# Design review: a minibinder against a Photobacterium sulfurtransferase

The target is a rhodanese-related sulfurtransferase from Photobacterium.

Target sequence: MKKTRSLTALLFAIFPAISFAKNVTPDEFWQIEKAQQPLIIDVRTPEEFNESHLANAINIPFDQITTIENYLNDKSKPILLYCRSGRRAELAENTLYTLGYKETFNGMSYQLLQTAKPKD

Starting binder sequence: PFNAGDYTEDELVEIFTREVRELLDGLKRKGIPMSQKEFFERLNAVIRNNPGVFTDKVATAMEKETEAWYAAQ

A model of the two together, with the target as the first chain:
Amino acid sequence: MKKTRSLTALLFAIFPAISFAKNVTPDEFWQIEKAQQPLIIDVRTPEEFNESHLANAINIPFDQITTIENYLNDKSKPILLYCRSGRRAELAENTLYTLGYKETFNGMSYQLLQTAKPKD
Amino acid sequence: PFNAGDYTEDELVEIFTREVRELLDGLKRKGIPMSQKEFFERLNAVIRNNPGVFTDKVATAMEKETEAWYAAQ
């Protein structure tokens, strides 16, 4: 009989809380978008993107993020990333750092960003 | 220690989708506040710290279950 390990034990075994210094809140995400005219990258699958996505976002799946060099020559331009949970955006951020992109922000969750979008 | 090698990917989807729902239900029942952003941060740390357990398919299923749970609140 297979023995399963509880996710409850895994989540509560993380002590102290892990720092999330690269993550921005939905409010911070939209403040950066308004103030800095960043490139917005949706790092989800094309299927997720085609279903629904943030206005003005381009879709570059996280495992293809090296293709960013075809879209953006100025490596100092701010880049806002998002996915479903922040997981894929974190992986994309690590790759962007190795490519020399200086200013990336992990907006984490599409659902939370869309819900928090300011009215014009 | 959990051994993902004892399970197919579809079994892992079933296991961890149920575990997410049960965990979130338990936190709510005990009155422990947990925002969706905070839950995702903890979930992402678990995935990062357990290489080989969570394929993209398994992680995506857990993420979708989380989204559905918070939307129903």

Every structure and outcome here is a computed prediction, and none has been tested by experiment.

## 1. D25->E

The predicted effect of binder replacement D25->E is essentially neutral. Position 25 lies in helix 1, and neither aspartate nor the longer glutamate holds a lasting contact with the target. Nearby, binder F16 settles against target L7 while binder L23 leaves target T8, with no evident net benefit. The starting design remains the incumbent, the best design so far and the base for the next mutant.

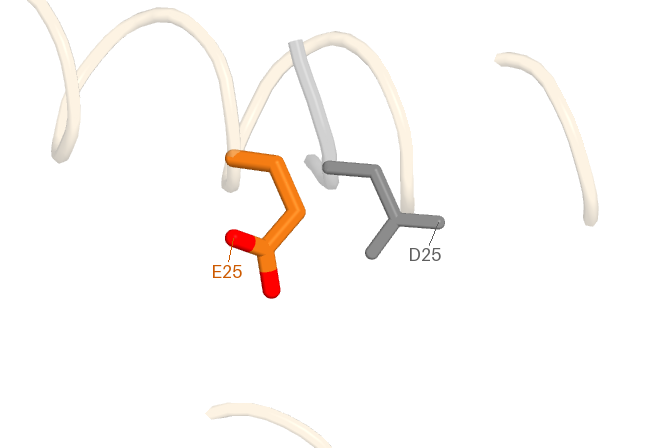
Binder D25->E, with the old side chain in gray and the new in orange; target residues, blue in other close-ups, are too distant to appear. Here and below, any dashes link polar atoms that lie close in one sampled model; the text follows the consensus of the predictions, so the two can differ.

## 2. K37->E

The binder bearing K37->E is predicted to engage the target less tightly than the incumbent does. K37, in helix 2, rests against target T25 and M108, whereas the mutant cannot be placed on the target with confidence. Glutamate reverses the charge and offers a shorter hydrocarbon stem, so it plausibly makes a poorer partner for this uncharged patch. The replacement is dropped.

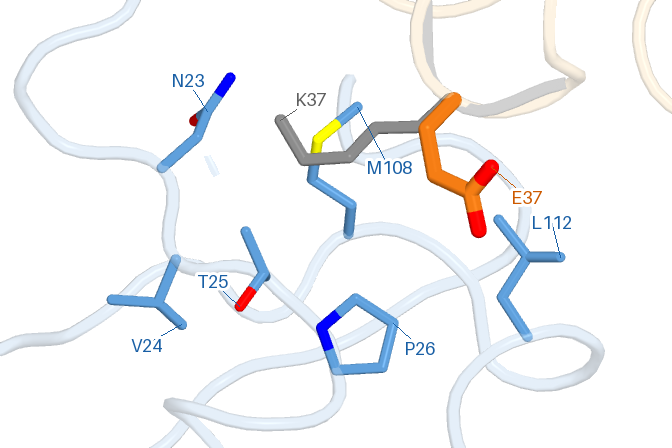
Binder K37->E laid onto the incumbent's pose, near target V24, T25, P26, M108 and L112.

## 3. V20->L

The model suggests that V20->L leaves affinity for the target lower than before. Binder V20, in helix 1, only grazes target L7, and with leucine there no reliable binding arrangement emerges. The larger side chain may crowd L7 or disturb the binder's own helices, but such a light contact does not establish the cause. V20 stays.

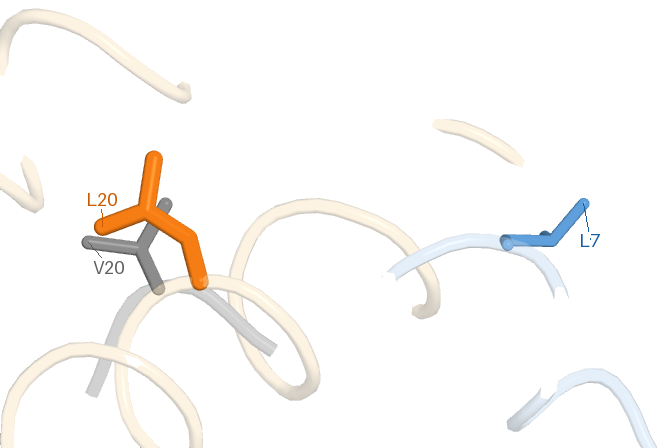
Binder V20->L beside target L7.

## 4. F40->T and E41->W

When F40->T and E41->W are applied together, contact with the target should weaken. Both sit in binder helix 2, where F40 lies against target S85 and S109, and E41 hydrogen-bonds to target N23 and touches target M108. The mutant's position on the target is uncertain. Threonine gives up a broad aromatic face, and tryptophan puts a bulky ring where a carboxylate was. Either could be responsible, and neither is kept.

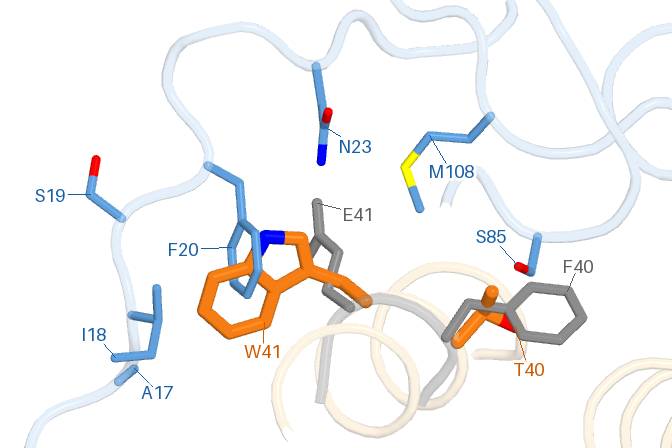
Binder F40->T and E41->W overlaid on the incumbent's pose, with target residues including F20, N23, S85 and M108.

## 5. F2->L and E67->D

Pairing F2->L with E67->D is unfavorable for predicted binding. Binder F2, in the N-terminal loop, just brushes target R5. Binder E67, in helix 3, lies against target R84 and Q111 and forms a salt bridge with that arginine. Aspartate keeps the charge but may lack the reach. With no dependable model of this complex and two replacements at once, that remains a guess. The incumbent stands.

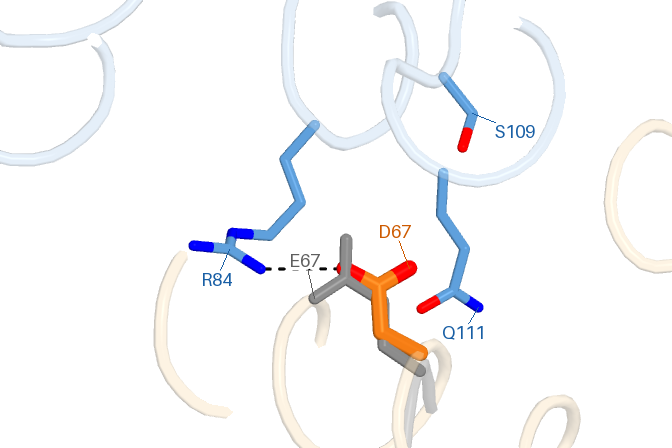
Binder E67->D with target R84, S109 and Q111.

## 6. A71->K

With A71->K, the binder is expected to hold the target less tightly than the incumbent does. A71 sits near the end of helix 3, in marginal contact with target Q111. Lysine adds length and positive charge at this edge, and the mutant finds no well-defined bound position. The slight original contact does not explain the loss. Alanine is retained.

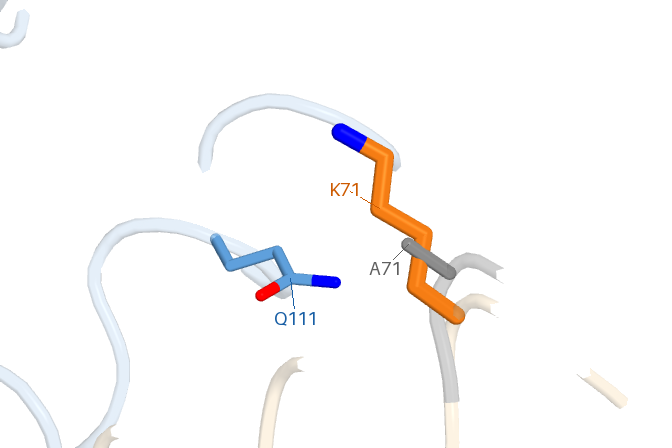
Binder A71->K next to target Q111.

## 7. F2->L

Modelled on its own, F2->L leaves affinity lower than before. Although the binder's F2 ring only skims target R5, the leucine mutant cannot be docked convincingly. The ring may help organize the N-terminal loop in a way that the target contacts do not reveal. Because this replacement is enough to cause a loss, mutant 5 gives no separate verdict on E67->D. F2 stays.

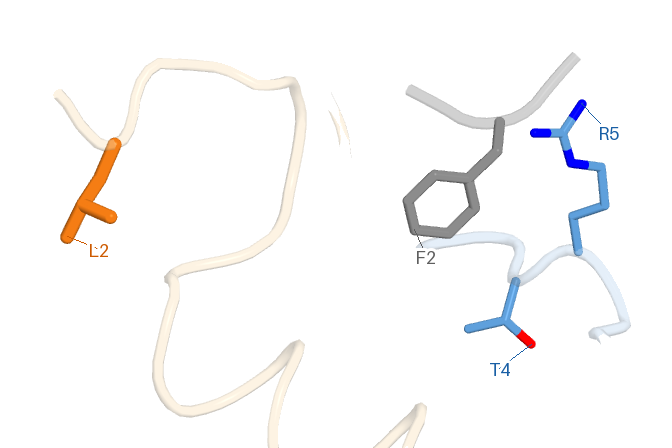
Binder F2->L superimposed on the incumbent's pose, beside target T4 and R5.

## 8. F2->L and D25->E

When F2->L is combined with D25->E, binding is expected to weaken. In the incumbent, F2 has only its glancing contact with target R5 and D25 has no steady partner, while the mutant's placement is again unresolved. Since D25->E alone is neutral and F2->L alone is unfavorable, the missing ring is the likely cause, and the longer acid does not compensate. Both are discarded.

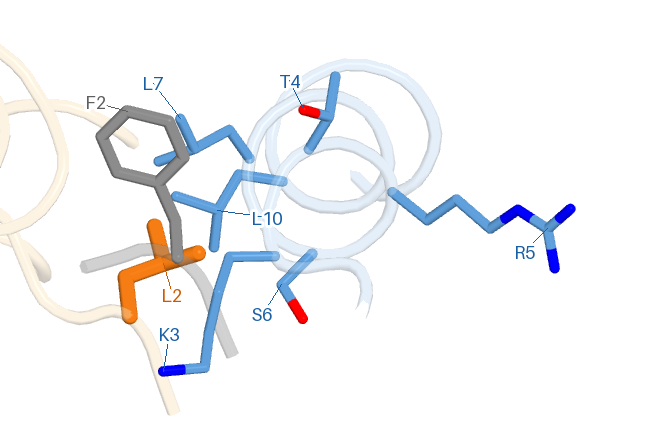
Binder F2->L with target K3, T4, R5, S6, L7 and L10.

## 9. D6->S

D6->S has no appreciable effect on predicted binding. Binder D6, in the N-terminal loop, is just within reach of target K2, and serine keeps no regular target contact, so the acid's charge seems to contribute little. Elsewhere, binder F16 meets target L7 and binder R42 meets target F15, while binder L27 separates from target F12. The incumbent is unchanged.

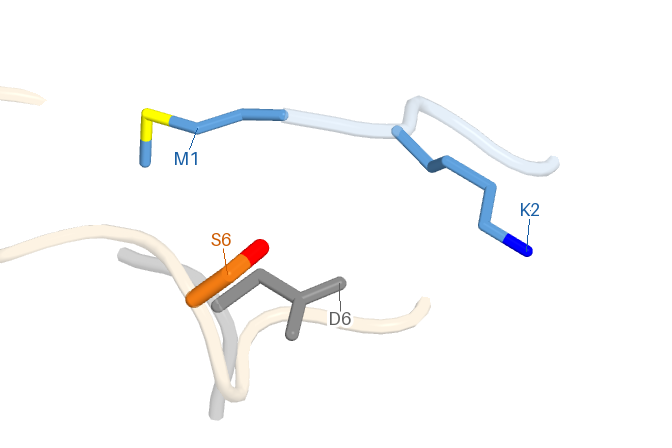
Binder D6->S near target M1 and K2.

## 10. E67->K

The binder carrying E67->K engages the target less tightly in the model than the incumbent does. The replacement removes the helix 3 glutamate that touches target Q111 and pairs with target R84, and no trustworthy complex results. Lysine would put a positive charge near that arginine, which already has binder K64 close by. A lost salt bridge and added repulsion are a reasonable explanation. E67 is kept.

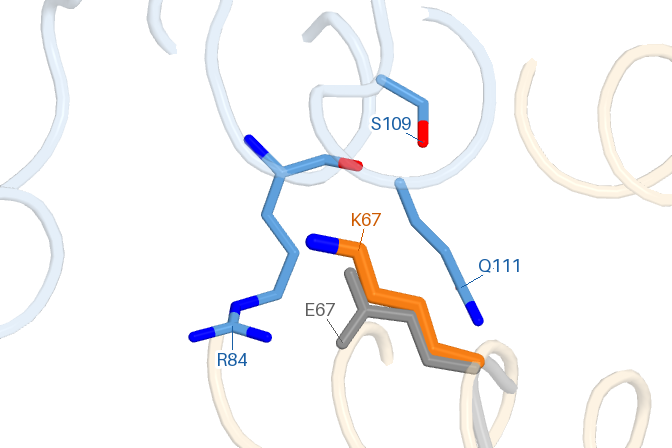
Binder E67->K placed on the incumbent's pose, with target R84, S109 and Q111.

## 11. K37->Y

The model suggests that K37->Y leaves affinity for the target far higher than before. Lysine at this helix 2 position reaches only target T25 and M108. Tyrosine keeps those partners, extends to target V24, P26 and L112, and hydrogen-bonds to the V24 backbone. Its ring appears well suited to this largely nonpolar patch, with the hydroxyl probably anchoring it to the main chain. That reading also fits the poor result with glutamate here.

Farther away, binder F2 gains contact with target T4 and binder L27 loses target F12. This mutant becomes the incumbent, and Y37 is carried forward.

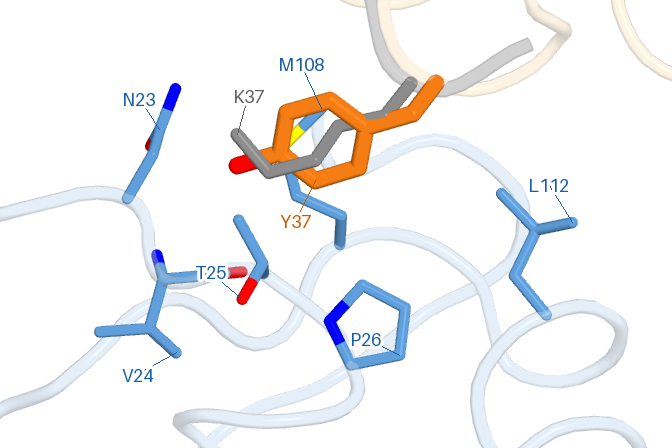
Binder K37->Y among target N23, V24, T25, P26, M108 and L112.

## 12. F40->E

When F40->E is applied, the predicted hold on the target weakens sharply. Binder F40 spans target S85 and S109, but glutamate touches only S85. Binder Y37, one helical turn away, also loses target L112, and binder F2 loses target T4. Although the serines are polar, the site seems to favor a broad, uncharged ring, perhaps because partly burying a carboxylate without a countercharge is costly. This fits mutant 4, which also removes the ring. F40 stays.

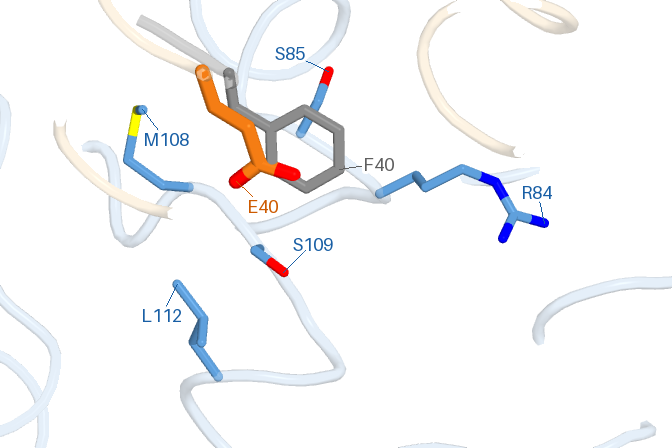
Binder F40->E with target R84, S85, M108, S109 and L112.

## 13. R18->V and F39->G

Together, R18->V and F39->G are strongly unfavorable for computed binding. Binder R18, in helix 1, has no persistent target contact, and binder F39, in helix 2, only grazes target L11 in this incumbent. The mutant yields no credible bound arrangement. Glycine removes a large hydrophobic side chain, and both new residues are poorer helix formers than those they replace, so the binder's own fold may suffer. Their effects cannot be separated, and both are dropped.

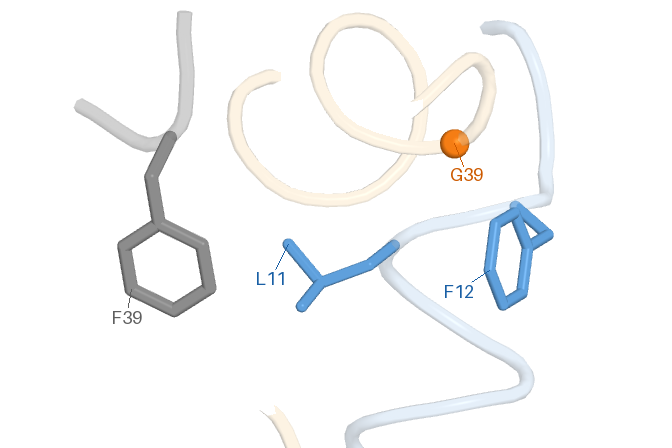
Binder F39->G laid over the incumbent's pose, near target L11 and F12.

## 14. L23->M and A59->M

The binder bearing L23->M and A59->M is predicted to engage the target far less tightly than the incumbent does. In helix 1, L23 contacts target T8 and L11, while M23 shifts to L11 and F12. In helix 3, position 59 rests against target R87 as either alanine or methionine.

Binder F16 gains target L7, and binder E19 gains hydrogen bonding to target T8, including its backbone. Against that, binder F2, Y7 and Y37 lose target T4, K2 and L112, respectively. The longer side chains may nudge the binder out of its best seating, but neither can be singled out. The incumbent stands.

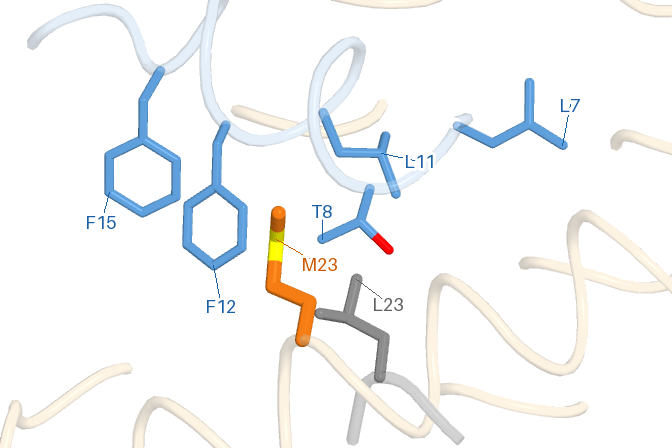
Binder L23->M facing target L7, T8, L11, F12 and F15.

## 15. L23->F and E41->H

According to the model, L23->F with E41->H leaves affinity lower than before. Like methionine, phenylalanine at binder position 23 keeps target L11 and trades T8 for F12. Binder position 41 stays at the fringe of target N23 and M108 with either side chain, and binder Y7 loses target K2. Extra bulk in helix 1 is a possible cause, though the loss of the acid in helix 2 may also matter. Neither replacement is kept.

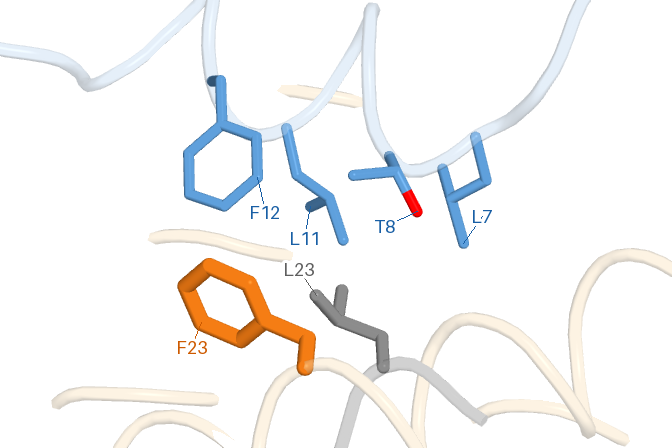
Binder L23->F alongside target L7, T8, L11 and F12.

## 16. Y37->M

When Y37->M is applied, contact with the target should weaken. Methionine touches only target T25 and M108, as the original lysine does. It gives up target V24, P26 and L112 along with the backbone hydrogen bond, and binder F2 leaves target T4. A flexible hydrophobic chain thus seems unable to substitute for tyrosine, although this comparison does not separate the value of the ring from that of the hydroxyl. Y37 remains.

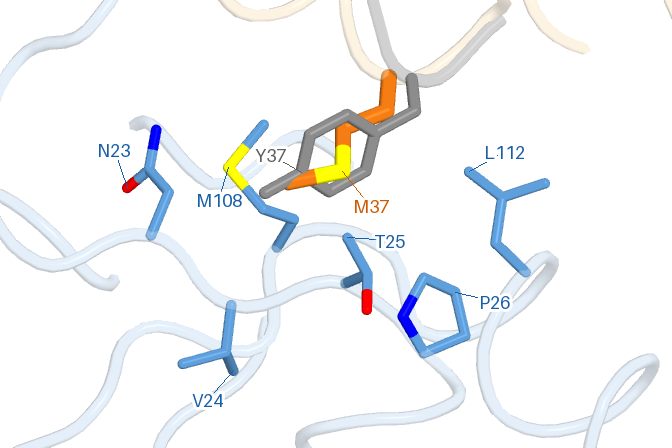
Binder Y37->M with target N23, V24, T25, P26, M108 and L112.

## 17. D25->E

On the Y37 incumbent, D25->E makes no appreciable difference to predicted binding. Neither acid at this helix 1 position finds a stable target partner, and no contacts change elsewhere. As in mutant 1, the position behaves like one outside the interface that tolerates a conservative swap. The incumbent keeps D25.

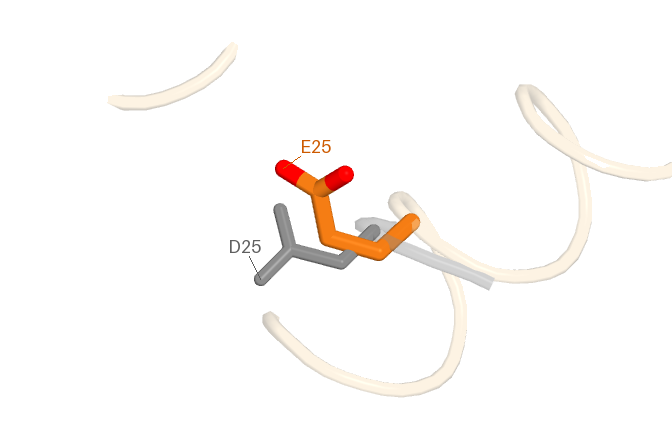
Binder D25->E, with no target residue near enough to be drawn.

## 18. F2->T and D56->N

With F2->T and D56->N, the binder is expected to hold the target far less tightly than the incumbent does. Threonine in the N-terminal loop loses the contact that F2 makes with target T4. In helix 3, the salt bridge from binder D56 to target R87 becomes a hydrogen bond from neutral asparagine. Losing that charge pairing plausibly hurts, but position 2 is already sensitive to replacement, so the drop cannot be assigned to D56->N alone. Both are discarded.

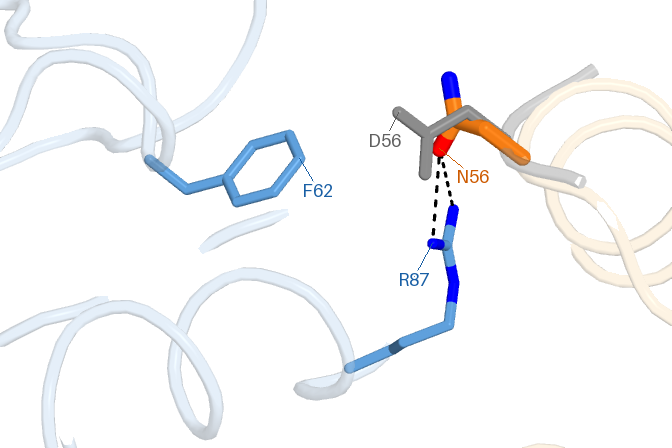
Binder D56->N beside target F62 and R87.

## 19. L23->A and F39->M

Combining L23->A with F39->M is favorable for predicted binding. In helix 1, alanine only brushes target T8 and L11, where leucine sits firmly against them. In helix 2, methionine settles onto target L11, which F39 merely grazes. Binder L27 and R42 both gain contact with target F12. Binder F2 loses target T4, and binder N44 loses its hydrogen bond to the target S85 side chain while keeping the one to its backbone.

A smaller residue at 23 and a more flexible one at 39 may let this target helix nestle better against the binder. That would fit the losses with methionine and phenylalanine at 23, but no mutant isolates either position. Both replacements are carried forward.

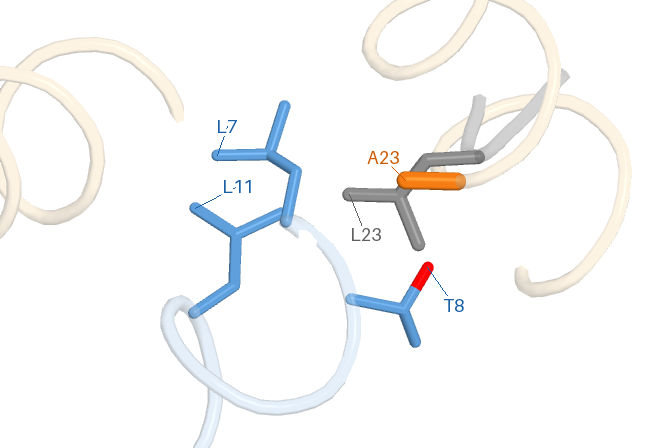
Binder L23->A with target L7, T8 and L11.

## The final design and what the target favors

The best design overall is mutant 19, which carries L23->A, K37->Y and F39->M and is predicted to bind far better than the starting design.

Final binder sequence: PFNAGDYTEDELVEIFTREVREALDGLKRKGIPMSQYEMFERLNAVIRNNPGVFTDKVATAMEKETEAWYAAQ

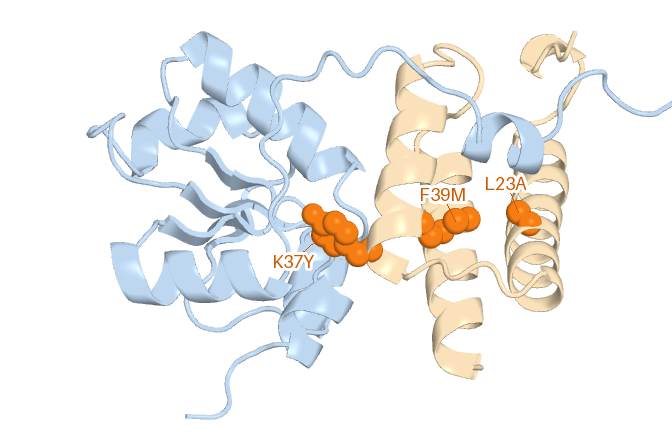
The whole final complex, with the target in pale blue, the binder in pale orange and the side chains from L23->A, K37->Y and F39->M as orange spheres.

The predictions most clearly favor aromatic residues at binder positions 37 and 40. Tyrosine at 37 covers target V24, T25, P26, M108 and L112 and bonds to the V24 backbone, while phenylalanine at 40 spans target S85 and S109. Polar residues on the same helix accompany them, though none is varied here: binder Q36 bonds to target Q111, binder N44 bonds to the target S85 backbone, and binder R48 pairs with target E90.

Target R84 and R87 appear to call for acids on helix 3, with binder E67 opposite R84 and binder D56 and E63 opposite R87. Only E67 has the support of a single replacement. The hydrophobic stretch of target L7, L10, L11, F12 and F15 is met largely by nonpolar side chains, including binder V20, L27, M39, V46 and M62. Here the predictions favor a small A23 paired with a flexible M39.

They argue against acids at binder positions 37 and 40, methionine in place of Y37, lysine at 67 or 71, and leucine at 2 or 20, even though several of these positions have only light target contact. Long or aromatic side chains at 23, glycine at 39 and loss of the charge at 56 also deserve caution, on the weaker evidence of paired replacements.